# Side-chain changes in an antibody Fv against a bacterial DUF2621 family protein

Target sequence: MEWHNETQQKFKTMLSIIPFFHRKMAEKLVSRKAENLAKERGASQIEESDVVKGFLSETPGVFKADMLSALEKAGFDYRKYE

Starting Fv: VH: QVQLVQSGAEVKKPGSSVKVSCKASGGTLSESVVSWVRQAPGQGLEWMGWIFPFADYANYAQKFQGRVIITADESSNTAYMELNSLKSEDTAVYYCAKVNTETPFEILWGYFSVIDIWGQGTMVTVSS VL: DIVLTQTPLSLPVSLGDQASISCRSSQSFVKSRGSSALHWYLQKPGQSPKLLIYKTTNRYSGVPDRFSGSGSGTDFTLKISRVEAEDLGVYFCSQSSQLLKFTFGAGTKLELK

The site was mostly helical, with a hydrophobic surface formed by Phe21, Met25, Leu29, Phe55 and Phe63 alongside charged residues such as Lys28, Arg32 and Glu58. Binder residues carry H: (heavy) or L: (light) and are numbered sequentially along each chain, while target residues have no prefix. All structures and effects here were computed by modelling the interface, not measured.

## Step 1: L:R33I

L:R33I scored level with the starting design, which remained the running best. In CDR-L1, L:Arg33 had formed a salt bridge with Asp66, hydrogen-bonded to the Val62 backbone and rested against Val62 and Phe63. Isoleucine kept none of this, suggesting that those contacts added little.

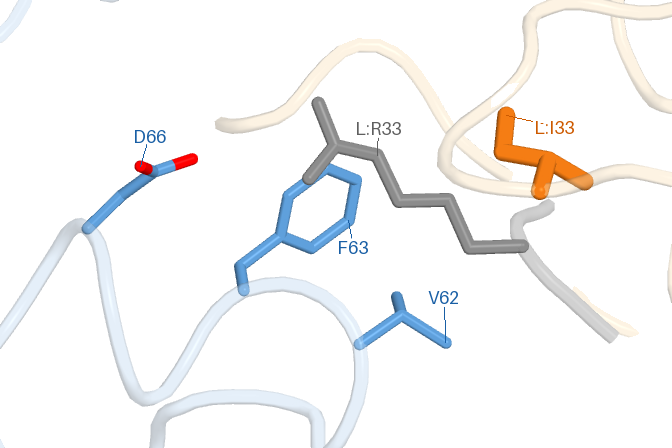
L:R33I near Val62, Phe63 and Asp66, with the old side chain gray, the new one orange and target residues blue. Throughout, dashed lines are the polar contacts of just the one model drawn; the description keeps to bonds found in a majority of the models.

## Step 2: H:F105V + L:R33Q

Predicted binding was weaker with H:F105V + L:R33Q, and the complex could not be placed reliably. H:Phe105 in CDR-H3 had lain against Val30, Phe55, Glu58 and Thr59. Since L:Arg33 had seemed dispensable, valine's short reach was the likelier cause.

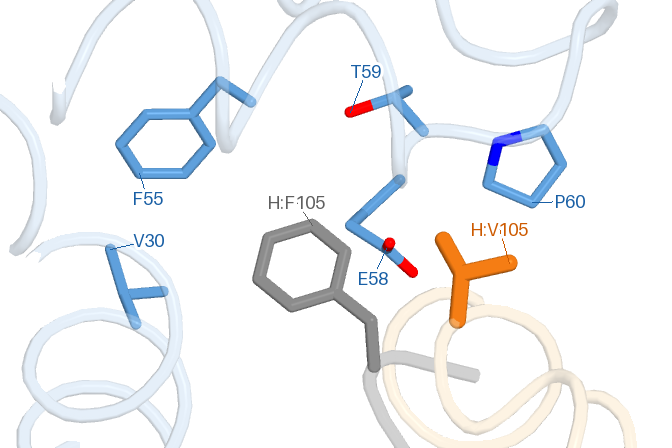
H:F105V overlaid on the earlier pose, near Val30, Phe55 and Glu58.

## Step 3: H:I107L

H:I107L scored above the running best and replaced it. Both isomers touched Met25 from CDR-H3, while H:Ala55 gained contact with Lys28 and H:Phe105 lost Thr59. Leucine's branching may have suited the loop better, but the contacts offered no clear explanation.

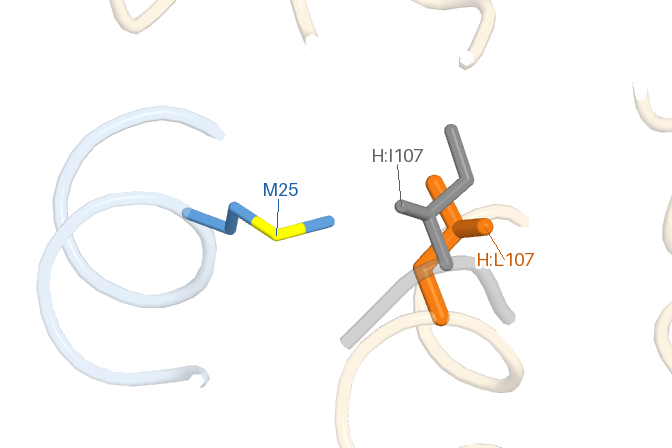
H:I107L beside Met25.

## Step 4: H:F52L + H:L108Y

H:F52L + H:L108Y was predicted to diminish binding sharply, leaving the pose uncertain. H:Phe52 in CDR-H2 had covered Met25 and Leu29, and H:Leu108 in CDR-H3 had nestled against both and Ala26. Either losing the first ring or crowding in the second could have disrupted this shared patch.

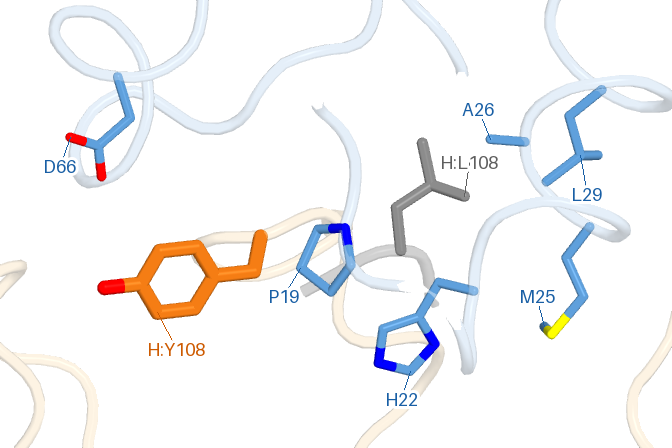
H:L108Y overlaid on the earlier pose, near Met25, Ala26 and Leu29.

## Step 5: H:A55G + H:L108Y

H:A55G + H:L108Y scored far below the running best, with no dependable pose. H:Ala55 had touched Lys28 and made a backbone hydrogen bond to Lys24, and glycine could have loosened CDR-H2. Tyrosine's presence in both this step and the previous one hinted that it was too bulky beside Ala26.

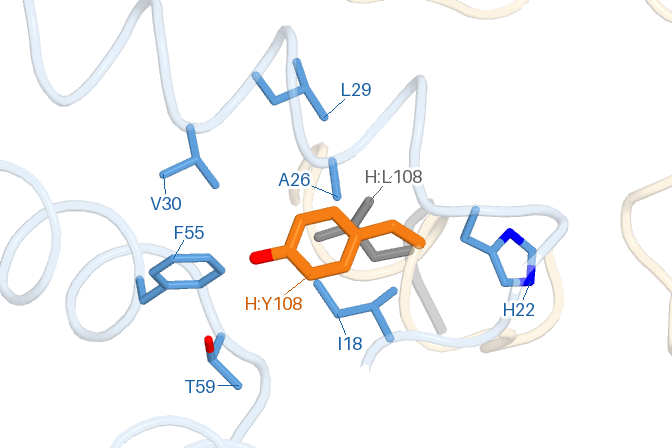
H:L108Y near Ala26, Leu29 and Val30.

## Step 6: H:T103D + H:P104L

With H:T103D + H:P104L, predicted binding was weaker and the binding mode unresolved. H:Thr103 had grazed Glu58, and H:Pro104 had leaned on Leu29. Aspartate may have repelled the glutamate, or CDR-H3 may have needed proline's rigidity.

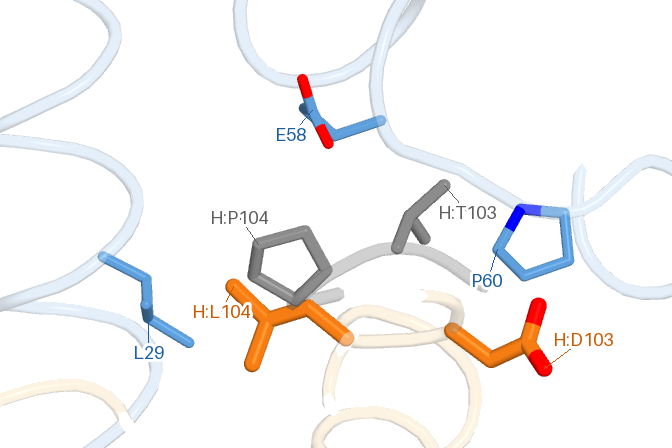
H:T103D + H:P104L overlaid on the earlier pose, near Leu29, Glu58 and Pro60.

## Step 7: H:F105W + H:L107M

H:F105W + H:L107M left predicted binding essentially unchanged and was not kept. Tryptophan retained phenylalanine's contacts with Leu29, Val30 and Glu58 and added Lys33 and Phe55. Methionine only brushed Phe21 and Met25, though H:Leu108 gained a backbone hydrogen bond with Phe21. A larger ring apparently fitted, but gains and losses may have cancelled.

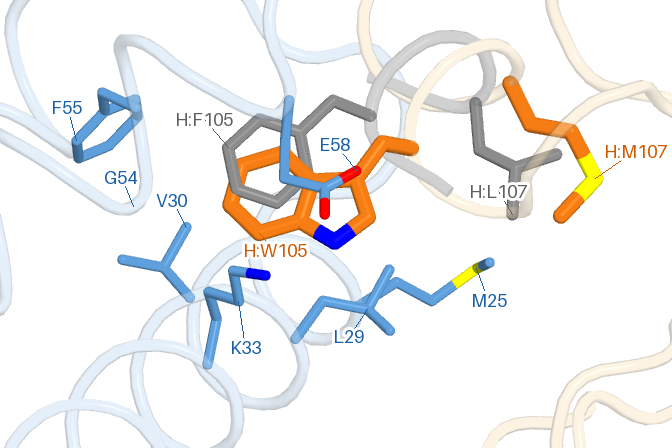
H:F105W + H:L107M near Met25, Leu29, Val30, Lys33 and Phe55.

## Step 8: H:E31T + H:F105M

H:E31T + H:F105M scored below the running best and gave no trustworthy pose. Threonine could not reproduce the salt bridge from H:Glu31 in CDR-H1 to Arg32, and methionine removed the ring against Leu29 and Val30. Either loss could have mattered.

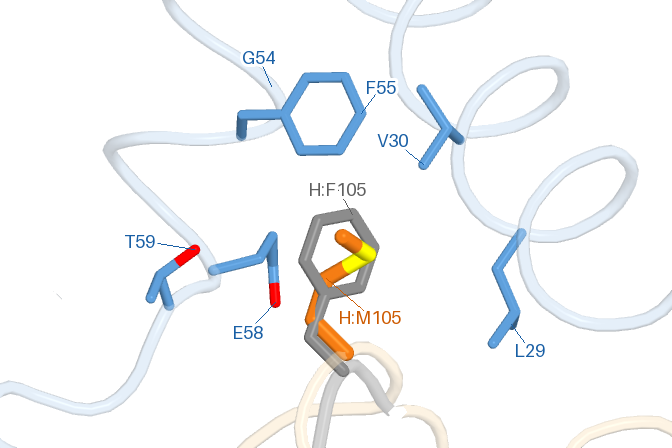
H:F105M near Leu29, Val30, Phe55 and Glu58.

## Step 9: H:V33G

On its own, H:V33G was predicted to diminish binding greatly, and the pose became uncertain. H:Val33 in CDR-H1 had only skimmed Met25, too little to explain the effect. It may instead have supported the neighbouring loops.

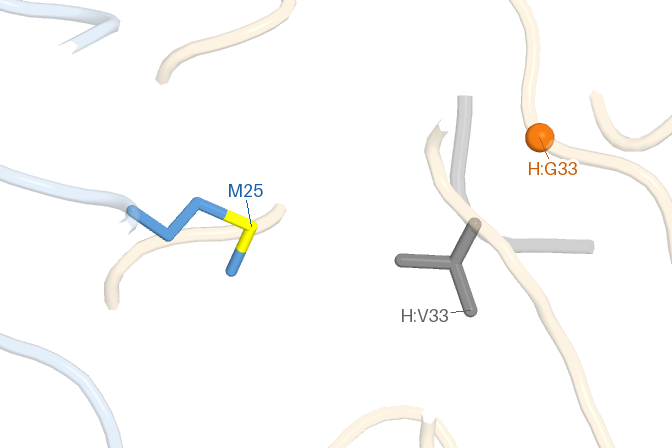
H:V33G near Met25.

## Step 10: H:L108I + H:G110R

Predicted binding was much weaker for H:L108I + H:G110R, with no reliable placement. The first change reshaped a side chain facing Met25, Ala26 and Leu29. H:Gly110 had no lasting target contact, but a large, charged replacement could have distorted CDR-H3. This step alone could not separate the two.

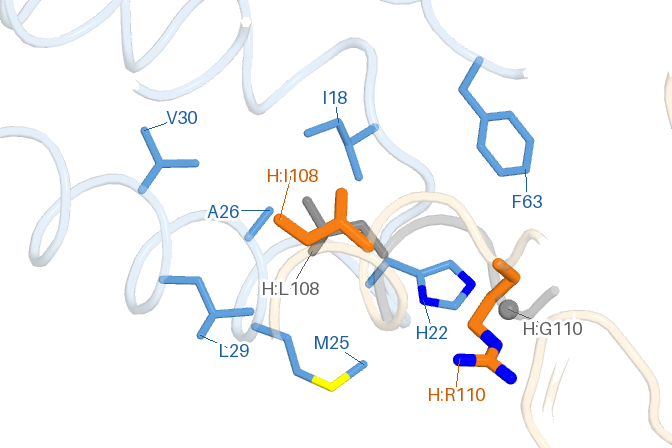
H:L108I + H:G110R near Met25, Ala26, Leu29 and Phe63.

## Step 11: H:P104V + L:S32W

H:P104V + L:S32W scored well below the running best, and the model did not settle on a pose. Valine replaced the proline against Leu29, while tryptophan added bulk at a CDR-L1 position without stable target contact. As in step 6, losing proline's backbone constraint was a plausible but unisolated cause.

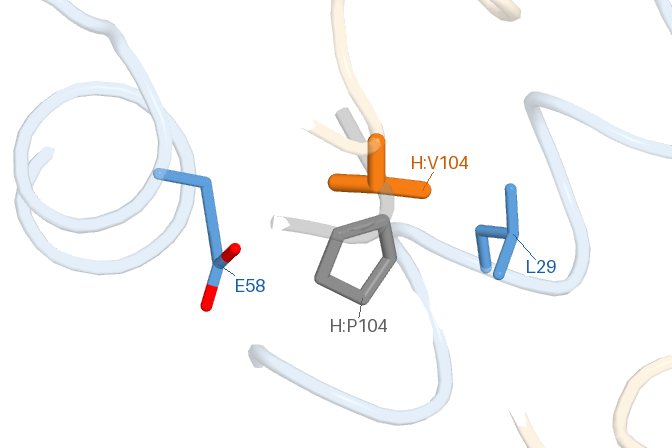
H:P104V near Leu29 and Glu58.

## Step 12: H:L108I + L:R33K

H:L108I + L:R33K was predicted to boost binding greatly and became the running best. H:Ile108 kept Ala26 and Leu29 but left Met25, as did H:Trp50. L:Lys33 made no persistent contact where arginine had grazed Val62. Elsewhere, H:Glu31 reached Leu29, H:Tyr57 reached Phe21 and H:Glu102 reached Pro60, suggesting a slight reseating of the Fv. Neither change could be credited alone, but isoleucine's fit here pointed to H:G110R as the problem in step 10.

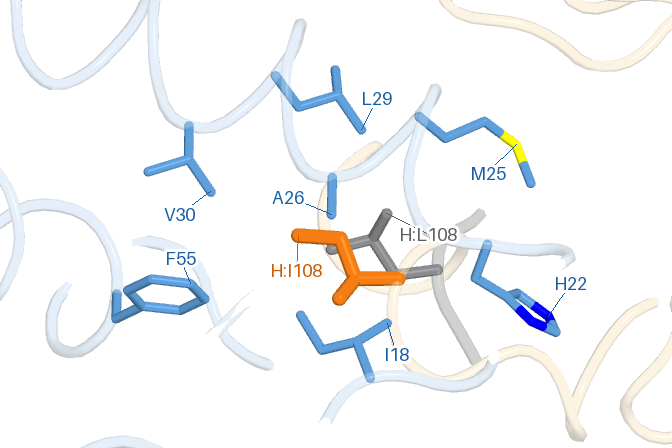
H:L108I near Met25, Ala26 and Leu29.

## Step 13: H:W109F

H:W109F made predicted binding far weaker and the pose unreliable. H:Trp109 had extended from CDR-H3 to Ile18, Phe55, Phe63, Asp66, Met67 and Ala70. A single ring probably could not fill this broad, largely hydrophobic pocket.

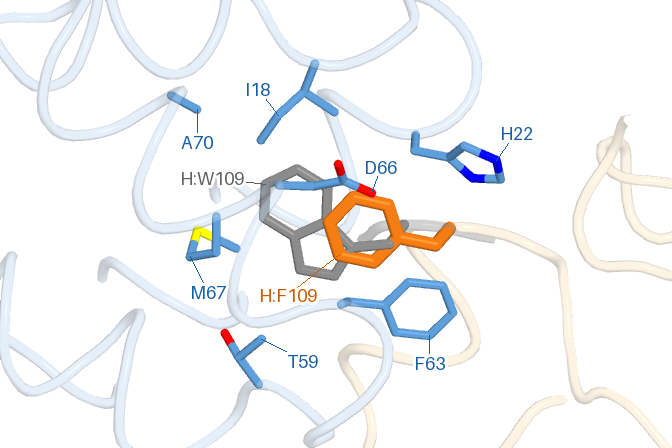
H:W109F near Ile18, Phe63, Met67 and Ala70.

## Step 14: H:F112G

H:F112G scored far below the running best. Glycine lost the aromatic packing on Phe63. Although H:Trp50 regained Met25, H:Glu31 and H:Pro104 lost Leu29 and H:Glu102 lost Pro60. These scattered losses suggested that the ring also braced CDR-H3.

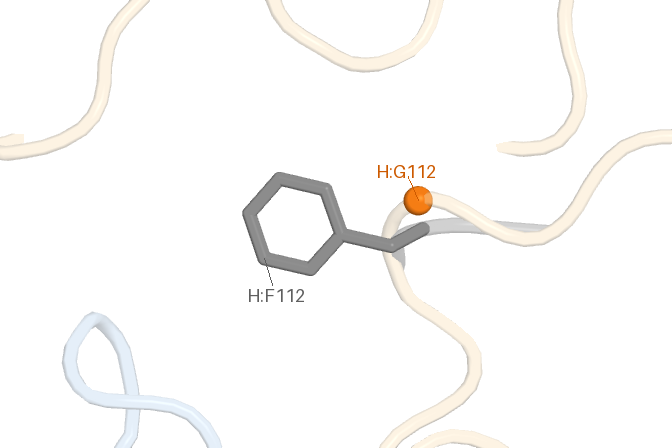
H:F112G with the old binder overlaid on the new pose and no target residue near enough to draw.

## Step 15: H:F54L

Predicted binding was much weaker after H:F54L, even though leucine still touched Lys28, Leu29 and Arg32 from CDR-H2. In CDR-H3, H:Glu102 lost Pro60, H:Phe105 lost Lys33 and H:Glu106 lost Phe63. A flat ring, capable of cation–π interactions with lysine and arginine, may have held the whole Fv in position better.

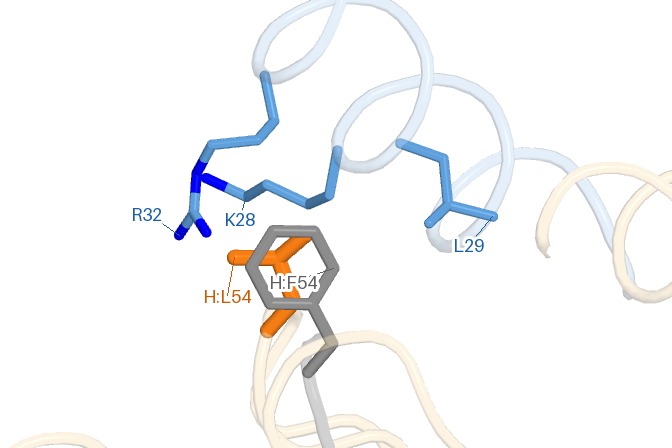
H:F54L near Lys28, Leu29 and Arg32.

## Step 16: H:F52L + H:W109F

H:F52L + H:W109F was predicted to diminish binding severely, with no credible pose. It shrank both the side chain over Met25 and Leu29 and the one in the Phe55 and Met67 pocket. H:W109F alone had already caused a large drop, so this revealed little about H:F52L.

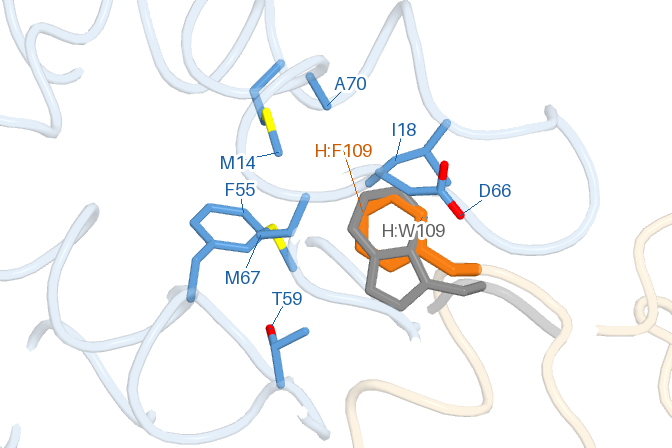
H:W109F near Ile18, Phe55, Met67 and Ala70.

## Step 17: H:F52L + H:F54L

H:F52L + H:F54L scored far below the running best and left the pose undetermined. Both CDR-H2 rings over the helix from Met25 to Arg32 were gone. H:F54L could have accounted for the drop by itself, so the role of H:Phe52 remained uncertain.

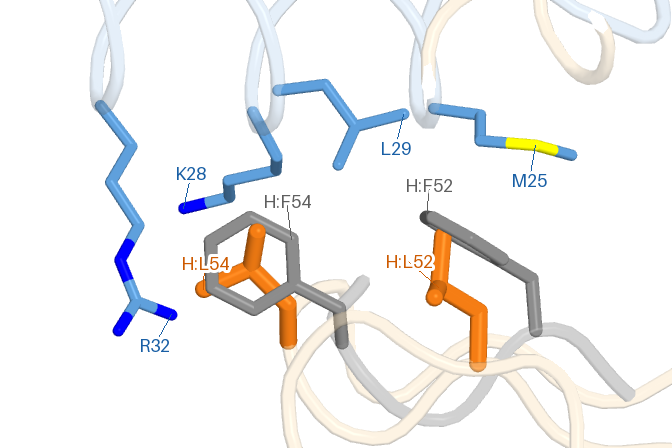
H:F52L + H:F54L near Met25, Lys28, Leu29 and Arg32.

## The final design

The best design came from step 12 and carried H:I107L + H:L108I + L:R33K. It scored far above the start, with a confidently predicted interface.

Final Fv: VH: QVQLVQSGAEVKKPGSSVKVSCKASGGTLSESVVSWVRQAPGQGLEWMGWIFPFADYANYAQKFQGRVIITADESSNTAYMELNSLKSEDTAVYYCAKVNTETPFELIWGYFSVIDIWGQGTMVTVSS VL: DIVLTQTPLSLPVSLGDQASISCRSSQSFVKSKGSSALHWYLQKPGQSPKLLIYKTTNRYSGVPDRFSGSGSGTDFTLKISRVEAEDLGVYFCSQSSQLLKFTFGAGTKLELK

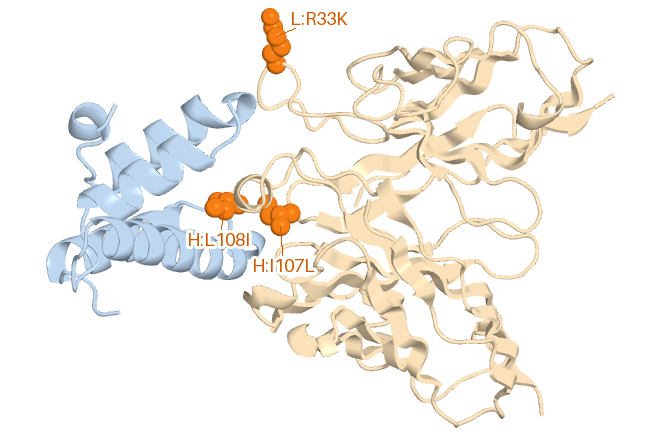
The final complex, with the target pale blue, the binder pale orange and side chains that differ from the start as orange spheres.

## What this target wants from a binder

The predictions favored hydrophobic packing led by the heavy chain. Single changes gave the clearest support to H:Trp109 in the Phe55 and Met67 pocket, H:Phe54 against Lys28 and Arg32, H:Phe112 on Phe63, and H:Val33 as a probable loop support. Branched aliphatic side chains suited the nearby helix face, with H:Leu107 on Met25 and H:Ile108, introduced together with L:Lys33, on Ala26 and Leu29.

Paired changes more tentatively favored an aromatic at H:105 and keeping H:Phe52, H:Pro104, H:Gly110 and the H:Glu31 salt bridge to Arg32. The salt bridge from L:33 to Asp66 appeared optional. The predictions argued against shrinking the aromatic anchors, cutting supporting residues back to glycine and, less certainly, adding bulk at H:108 or H:110.